A protein surface that combines exposed β-strands, acidic side chains and a proline-rich loop poses a mixed chemical problem: a binder must replace the water around polar groups while also covering nonpolar rings. Such a site, on a putative gamma-glutamylcyclotransferase from Pleosporales, was the target for a nanobody. All structures and binding effects described here were computed, and none was measured at the bench.

Target sequence: MRISREAGDPDFITGYPNVPNLLCYMFFYGSLVDPDVICTIARLSDMPMVRPASITGFKMKMWGIYLALLPMPPQIPQTKSDEDKINGVLWKCTSEDQFRCLAEYETSAYTWCECDARHENEEEVKECVTFCWAGDAESRELVKGRFDVERWRRYFKASVTGKDD

Starting nanobody: QVQLVESGGGLVQAGGSLRLSCAASGFTVSGKNMYWYRQAPGKEREWVAAIYVGNGRTEYADSVKGRFTISRDNAKNTVYLQMNSLKPEDTAVYYCYVRYGGEYWGQGTQVTVSA

In silico complex, binder last:
Amino acid sequence: MRISREAGDPDFITGYPNVPNLLCYMFFYGSLVDPDVICTIARLSDMPMVRPASITGFKMKMWGIYLALLPMPPQIPQTKSDEDKINGVLWKCTSEDQFRCLAEYETSAYTWCECDARHENEEEVKECVTFCWAGDAESRELVKGRFDVERWRRYFKASVTGKDD
Amino acid sequence: QVQLVESGGGLVQAGGSLRLSCAASGFTVSGKNMYWYRQAPGKEREWVAAIYVGNGRTEYADSVKGRFTISRDNAKNTVYLQMNSLKPEDTAVYYCYVRYGGEYWGQGTQVTVSA
């Protein structure tokens, strides 16, 4: 339960005065795309249902071996052909406790952002939440690269889920 | 109904300061990313500053970094743009912007910086 801040610290979960209705869809793009990881971290009793989806309006960087999203200001007028598309999954968060567990897993290196997601069938899901980089957008810790989800599963997933390979 | 109302614009000498306000209604500013854009005569509207949900991280266009500061007052449901060291190039109509299901703009407030 311990993280870089105390559980229940309003600055950690809300960090900021408004933690909106957290009974909403969350977009995952790193290790949390894996349903086993979601299940373990959010302490679910059943395997979660996730759906493939994508978001736009973010730059993608690496922090160590992990992805870090940086929101970008909307282009006006918006052009779809130039969008940086980020693939991931949507999962419906149904309790504040689930959100707190996920935020603790992401640590204080990440904070939450709003996003609009789109399923593979082009159905749009508005007012979703994702985790994004909490620090300076120009931090030297952020580098170019990509997240290798298969490598992460091979070497790190067991330490998170507590299961052998 | 989502509504944004800007105020605080005016005429100011180069090197001076102004503080713009964006009073929001129909939503809570702390729950949405909030933005300032500006439009100079004959130019396209350009992004100026952002304040993000979560930890309140801010971001600025290169042309205004170090001179402008975006902030919000959640009790007043208001977003601010503090503009210091103003230059004639900052002359524009300044707009507050939010995405809340759709795109919403204020009517804008004129800032004029004389040499």

Residues are numbered sequentially along each chain, without antibody conventions. Initially, the nanobody's Tyr35, Tyr37, Trp47, Tyr52, Tyr97, Arg99 and Trp105 gathered around the target's Pro71 to Ile76 segment. Its Val53 and Asn55 met the target strand beginning at Thr111, while its Lys32 and Lys65 formed salt bridges. Each variant was made from, and compared with, the best design so far, called the parent.

Y97R/Y100L replaced two CDR3 tyrosines: Tyr97 lay against target Pro74 and Ile76, and Tyr100 grazed target Glu127. The pair was predicted to impair binding severely, and no reliable complex emerged. A charge beside nonpolar side chains may have been costly, although the two edits were not separated.

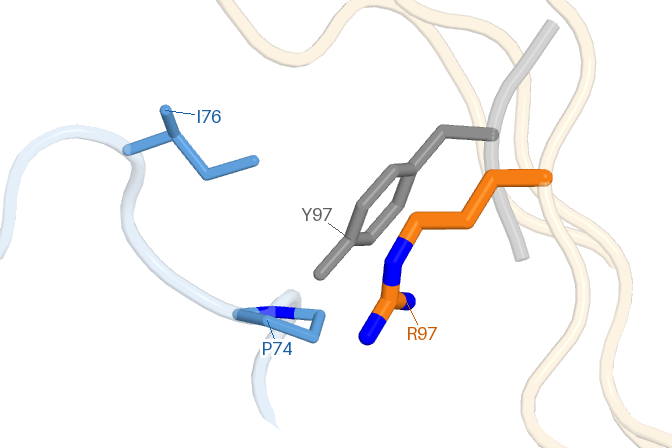
Y97R is shown near target Pro74 and Ile76, with the old side chain gray, the new one orange and target residues blue. These views use one predicted model apiece and draw its polar contacts as dashes; only those that persist from model to model count as bonds in the text.

G101K put a lysine in CDR3 where glycine had brushed target Lys126 and Glu127. Predicted binding was essentially unchanged. The nanobody shifted, and the lysine made only marginal contact with Glu127, so the nearby opposite charge yielded no salt bridge.

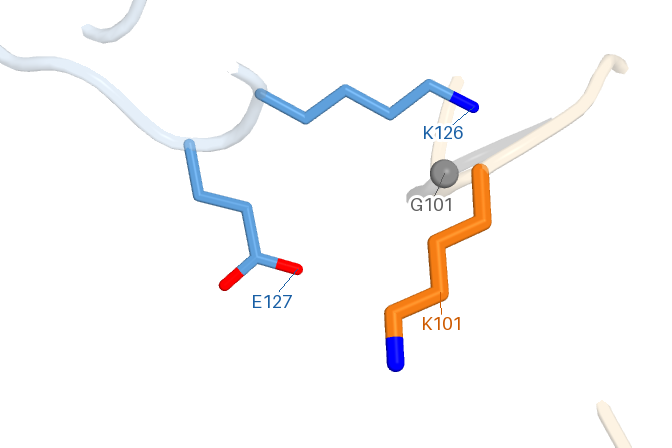
G101K is shown beside target Lys126 and Glu127.

In G54Y/E103V, the edits fell on CDR2 Gly54, lightly touching target Tyr16, Thr111 and Trp112, and on CDR3 Glu103, at the fringe of target Ile76 and Gln78. This variant was predicted to impair binding greatly and could not be placed with confidence. One possibility is that a ring did not fit where glycine had approached the strand.

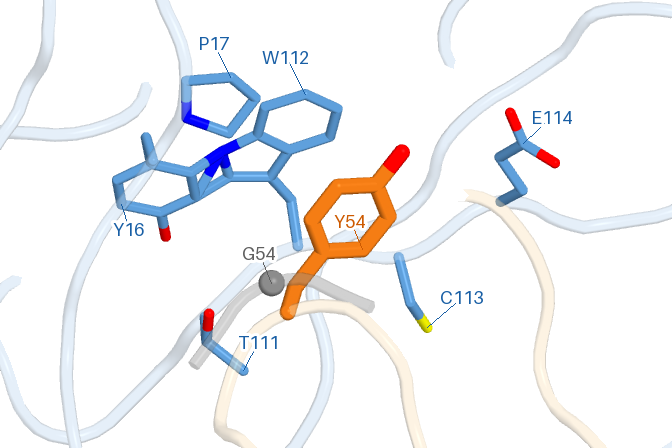
G54Y is shown with target Tyr16, Pro17 and Thr111 to Glu114.

V53Y/G101A enlarged both Val53, which rested on target Trp112 and Cys113, and Gly101, near target Lys126 and Glu127. A large impairment of binding was predicted, with no dependable pose. Since position 101 had accepted lysine, crowding by the tyrosine seemed the likelier cause.

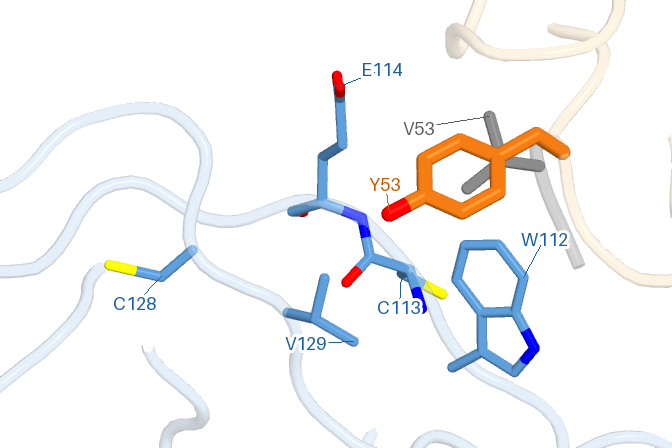
V53Y is shown among target Trp112 to Glu114, Cys128 and Val129.

G54I/N55E changed the lightly engaged Gly54 together with Asn55, which lay against target Thr111, hydrogen-bonded to it through its own backbone, and also bonded to the backbone of target Ala134. These edits were predicted to impair binding. In a shifted pose, Ile54 packed against target Thr111, Cys113 and Cys132, but Glu55 found no steady partner, and the nanobody's Lys32 traded target Glu127 for Asp116. The added packing apparently did not repay the lost hydrogen bonds.

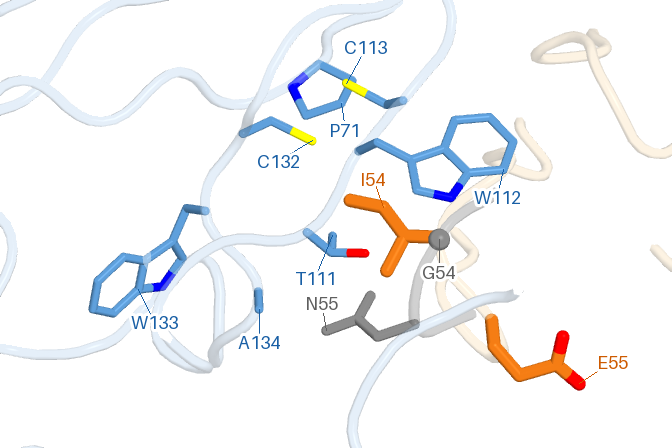
G54I/N55E is shown with target Pro71, Thr111 to Cys113 and Cys132 to Ala134.

G31Q/Y52W altered CDR1 Gly31, which skimmed target Asn18 and Glu114, and CDR2 Tyr52, which sat on target Pro71. The combination was predicted to improve binding and became the parent. Gln31 hydrogen-bonded to the target backbone at Val19 and Asn21 and leaned on Pro20, while Trp52 covered target Pro71, Met72 and Pro73. A broad indole suits proline rings, and an amide suits exposed backbone, so either edit could have contributed.

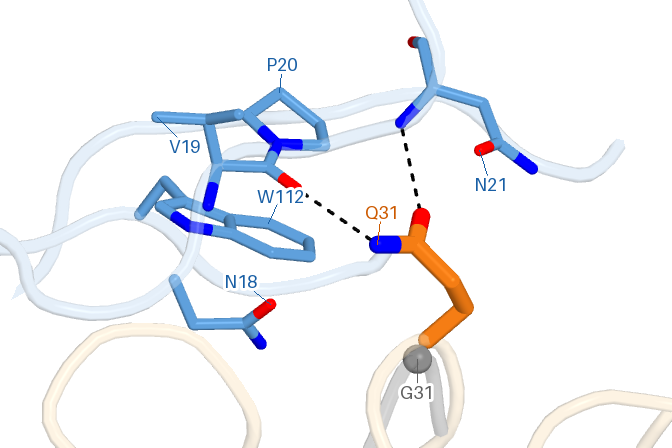
G31Q is shown with target Asn18 to Asn21 and Trp112.

Y97L/R99K exchanged two CDR3 residues that both contacted target Pro74; in this parent, Arg99 also formed a salt bridge with target Asp116. The edits were predicted to leave binding much as it was. Leu97 and Lys99 both stayed against Pro74, though the salt bridge disappeared, suggesting that nonpolar contact here did not require an aromatic ring.

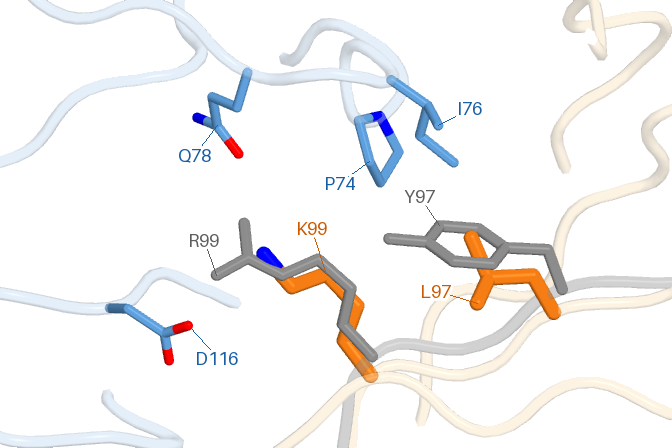
Y97L/R99K is shown near target Pro74, Ile76, Gln78 and Asp116.

N33V/G54F placed hydrophobic groups at CDR1 Asn33, which lay against target Glu114, and at Gly54, now just reaching target Pro17, Asn18, Thr111 and Trp112. Binding was predicted to be greatly impaired, and the complex was too uncertain to interpret. Bulk at position 54 was again suspect, but so was valine beside a carboxylate.

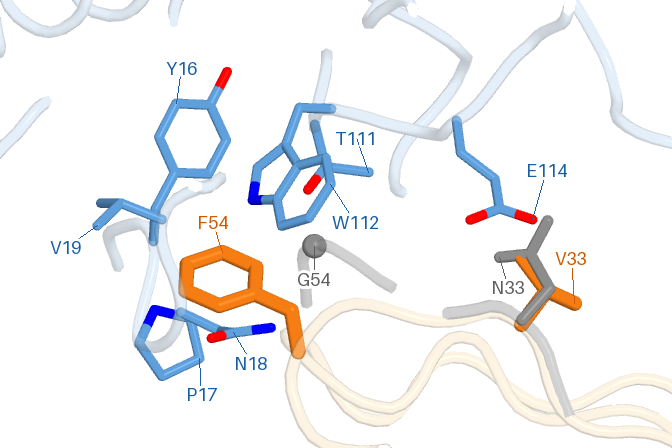
N33V/G54F is overlaid on the parent's pose, with target Tyr16 to Val19, Thr111, Trp112 and Glu114.

N33S shortened that same asparagine beside target Glu114. This single edit was predicted to improve binding and was carried forward. Ser33 hydrogen-bonded to Glu114 through both backbone and hydroxyl, Val53 gained contact with the same glutamate, and Gly54 formed a backbone-to-backbone hydrogen bond with target Trp112. The smaller donor probably let the loops settle against the strand, outweighing the loss of two links from nanobody to target, Gln31 to Val19 and Lys32 to Glu114.

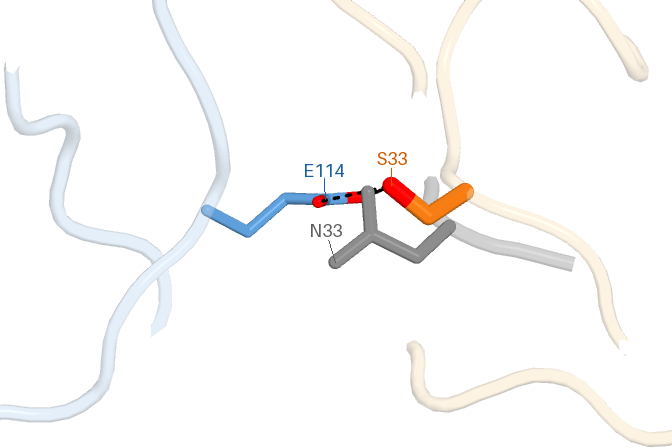
N33S is shown beside target Glu114.

R99P removed the arginine that lay along target Pro74 and paired with target Asp116. The edit was predicted to impair binding. Pro99 scarcely reached Pro74, and the nanobody's Gly101 lost its backbone hydrogen bond to target Lys126. Because the earlier lysine variant had managed without the salt bridge, reduced packing or a constrained CDR3 backbone seemed the better explanation.

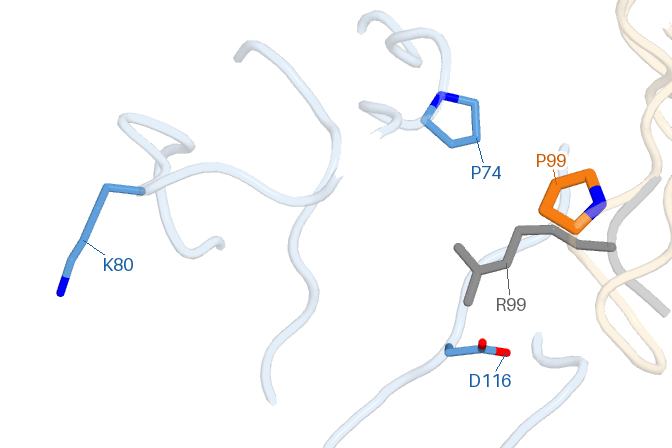
R99P is shown with target Pro74, Lys80 and Asp116.

Q31N/S33G trimmed Gln31, by now only loosely touching target Asn21, Trp112 and Glu114, and Ser33, the hydrogen-bond partner of Glu114. Together they were predicted to impair binding sharply. Asn31 held no stable contact, and Gly33 kept only the backbone bond. The nanobody's Lys32 and Gly101 also lost their bonds to target Glu127, and its Val53 left Glu114. Removing the hydroxyl plausibly loosened this region, though the shorter amide may have shared responsibility.

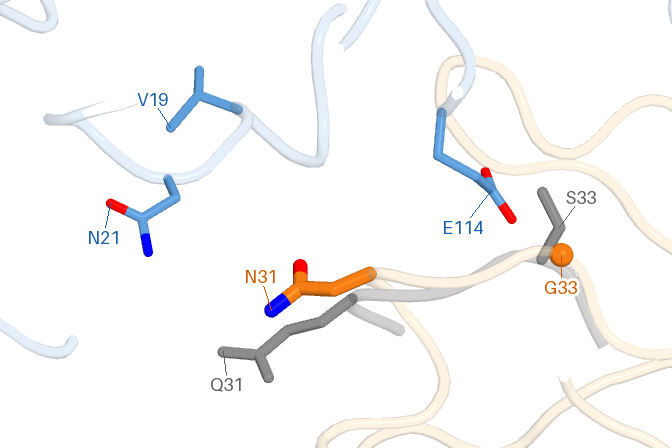
Q31N/S33G is shown with target Val19, Asn21 and Glu114.

Y35M/G54D replaced CDR1 Tyr35, which covered target Pro73 and Pro74, and Gly54, whose backbone paired with target Trp112. The prediction was a severe impairment of binding, without a credible pose. Aspartate may have crowded an already acidic strand, and methionine may have matched the prolines less well than a flat ring.

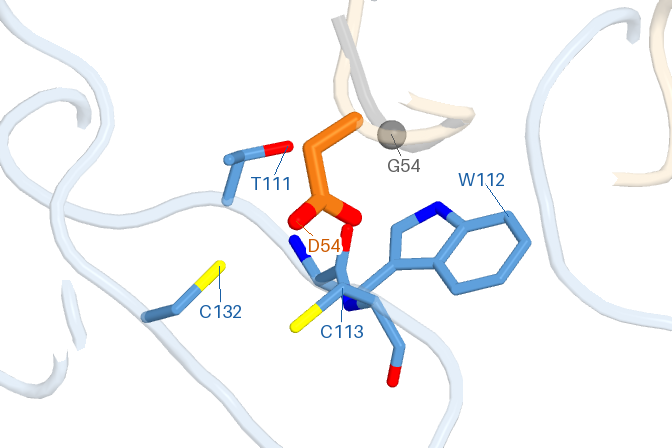
G54D is overlaid on the parent's pose, beside target Thr111 to Cys113 and Cys132.

Y100N substituted a small amide for the tyrosine that grazed target Glu127. No appreciable change in binding was predicted. Asn100 remained just as peripheral, although the nanobody's Gln31 regained its bond to target Val19. This tolerance pointed toward Y97R as the more damaging part of Y97R/Y100L, without proving it.

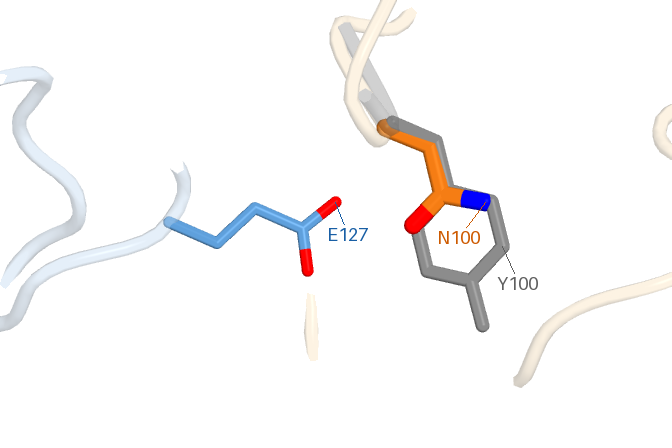
Y100N is shown beside target Glu127.

G101S added a small polar side chain to Gly101, whose backbone in this parent bonded to target Lys126 and Glu127. Predicted binding held about level, and the parent was retained. Ser101 kept only the backbone bond to Glu127, and its hydroxyl apparently added nothing.

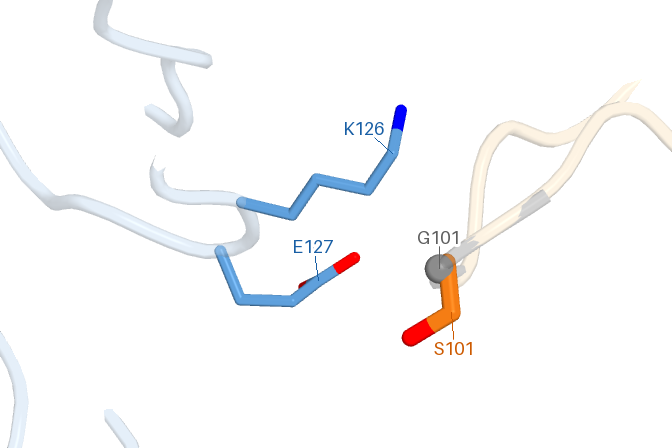
G101S is shown with target Lys126 and Glu127.

W52Y/N55H restored tyrosine where Trp52 spanned target Pro71 to Pro73, and replaced the asparagine linking target Thr111 and Ala134. The variant was predicted to impair binding greatly. Tyr52 packed only against Pro71, His55 kept its Thr111 contacts but lost Ala134, and Gly54 no longer paired with target Trp112. Both reduced ring coverage and lost hydrogen bonds could have mattered.

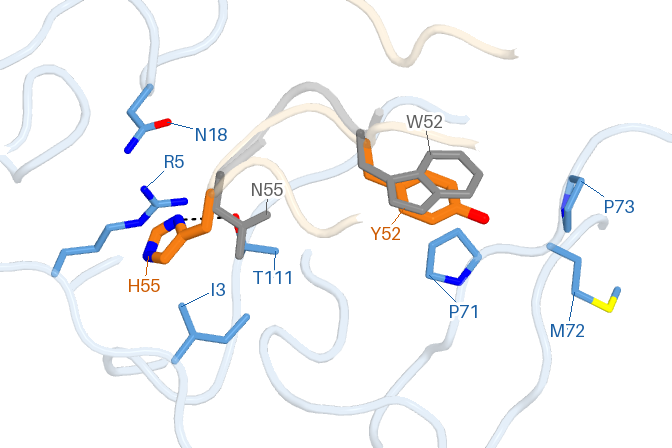
W52Y/N55H is shown with target residues including Pro71 to Pro73 and Thr111.

The best design overall was G31Q/N33S/Y52W, which was predicted to bind far better than the starting nanobody.

Final sequence: QVQLVESGGGLVQAGGSLRLSCAASGFTVSQKSMYWYRQAPGKEREWVAAIWVGNGRTEYADSVKGRFTISRDNAKNTVYLQMNSLKPEDTAVYYCYVRYGGEYWGQGTQVTVSA

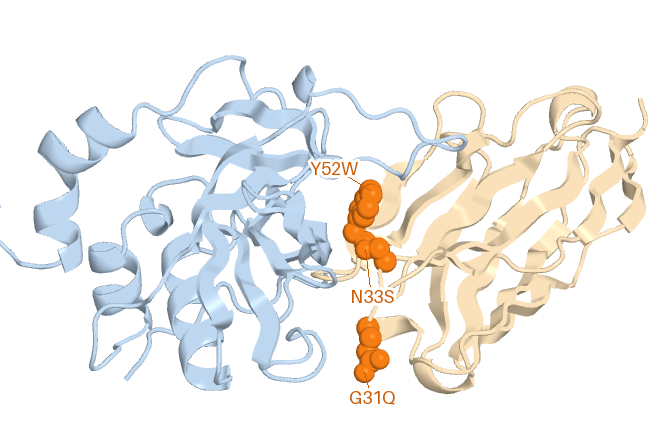
The final complex is shown with the target pale blue, the nanobody pale orange and the altered side chains as orange spheres.

The predictions favored a binder that met the target's Thr111 to Glu114 strand with compact residues: a small hydrogen-bond donor at position 33, valine at 53, glycine at 54 and asparagine at 55. Of these, only Ser33 was supported by an isolated edit. Around the target's Pro71 to Ile76 segment, they favored broad nonpolar surfaces, supplied by Trp52, Tyr35 and the framework aromatics, with leucine and lysine tolerated together at 97 and 99. The binder's Lys32, Lys65 and Arg99 complemented target Glu127, Glu138 and Asp116, respectively, while positions 100 and 101 allowed some variety and the separate value of Gln31 remained uncertain.

The predictions argued against proline at binder position 99 and, less directly, against arginine at 97, a large ring at 53, or loss of the hydroxyl at 33 or the amide at 55. Every replacement of Gly54, always made alongside another edit, accompanied poorer predicted binding, which suggested that a residue with little contact could matter because it took up so little room.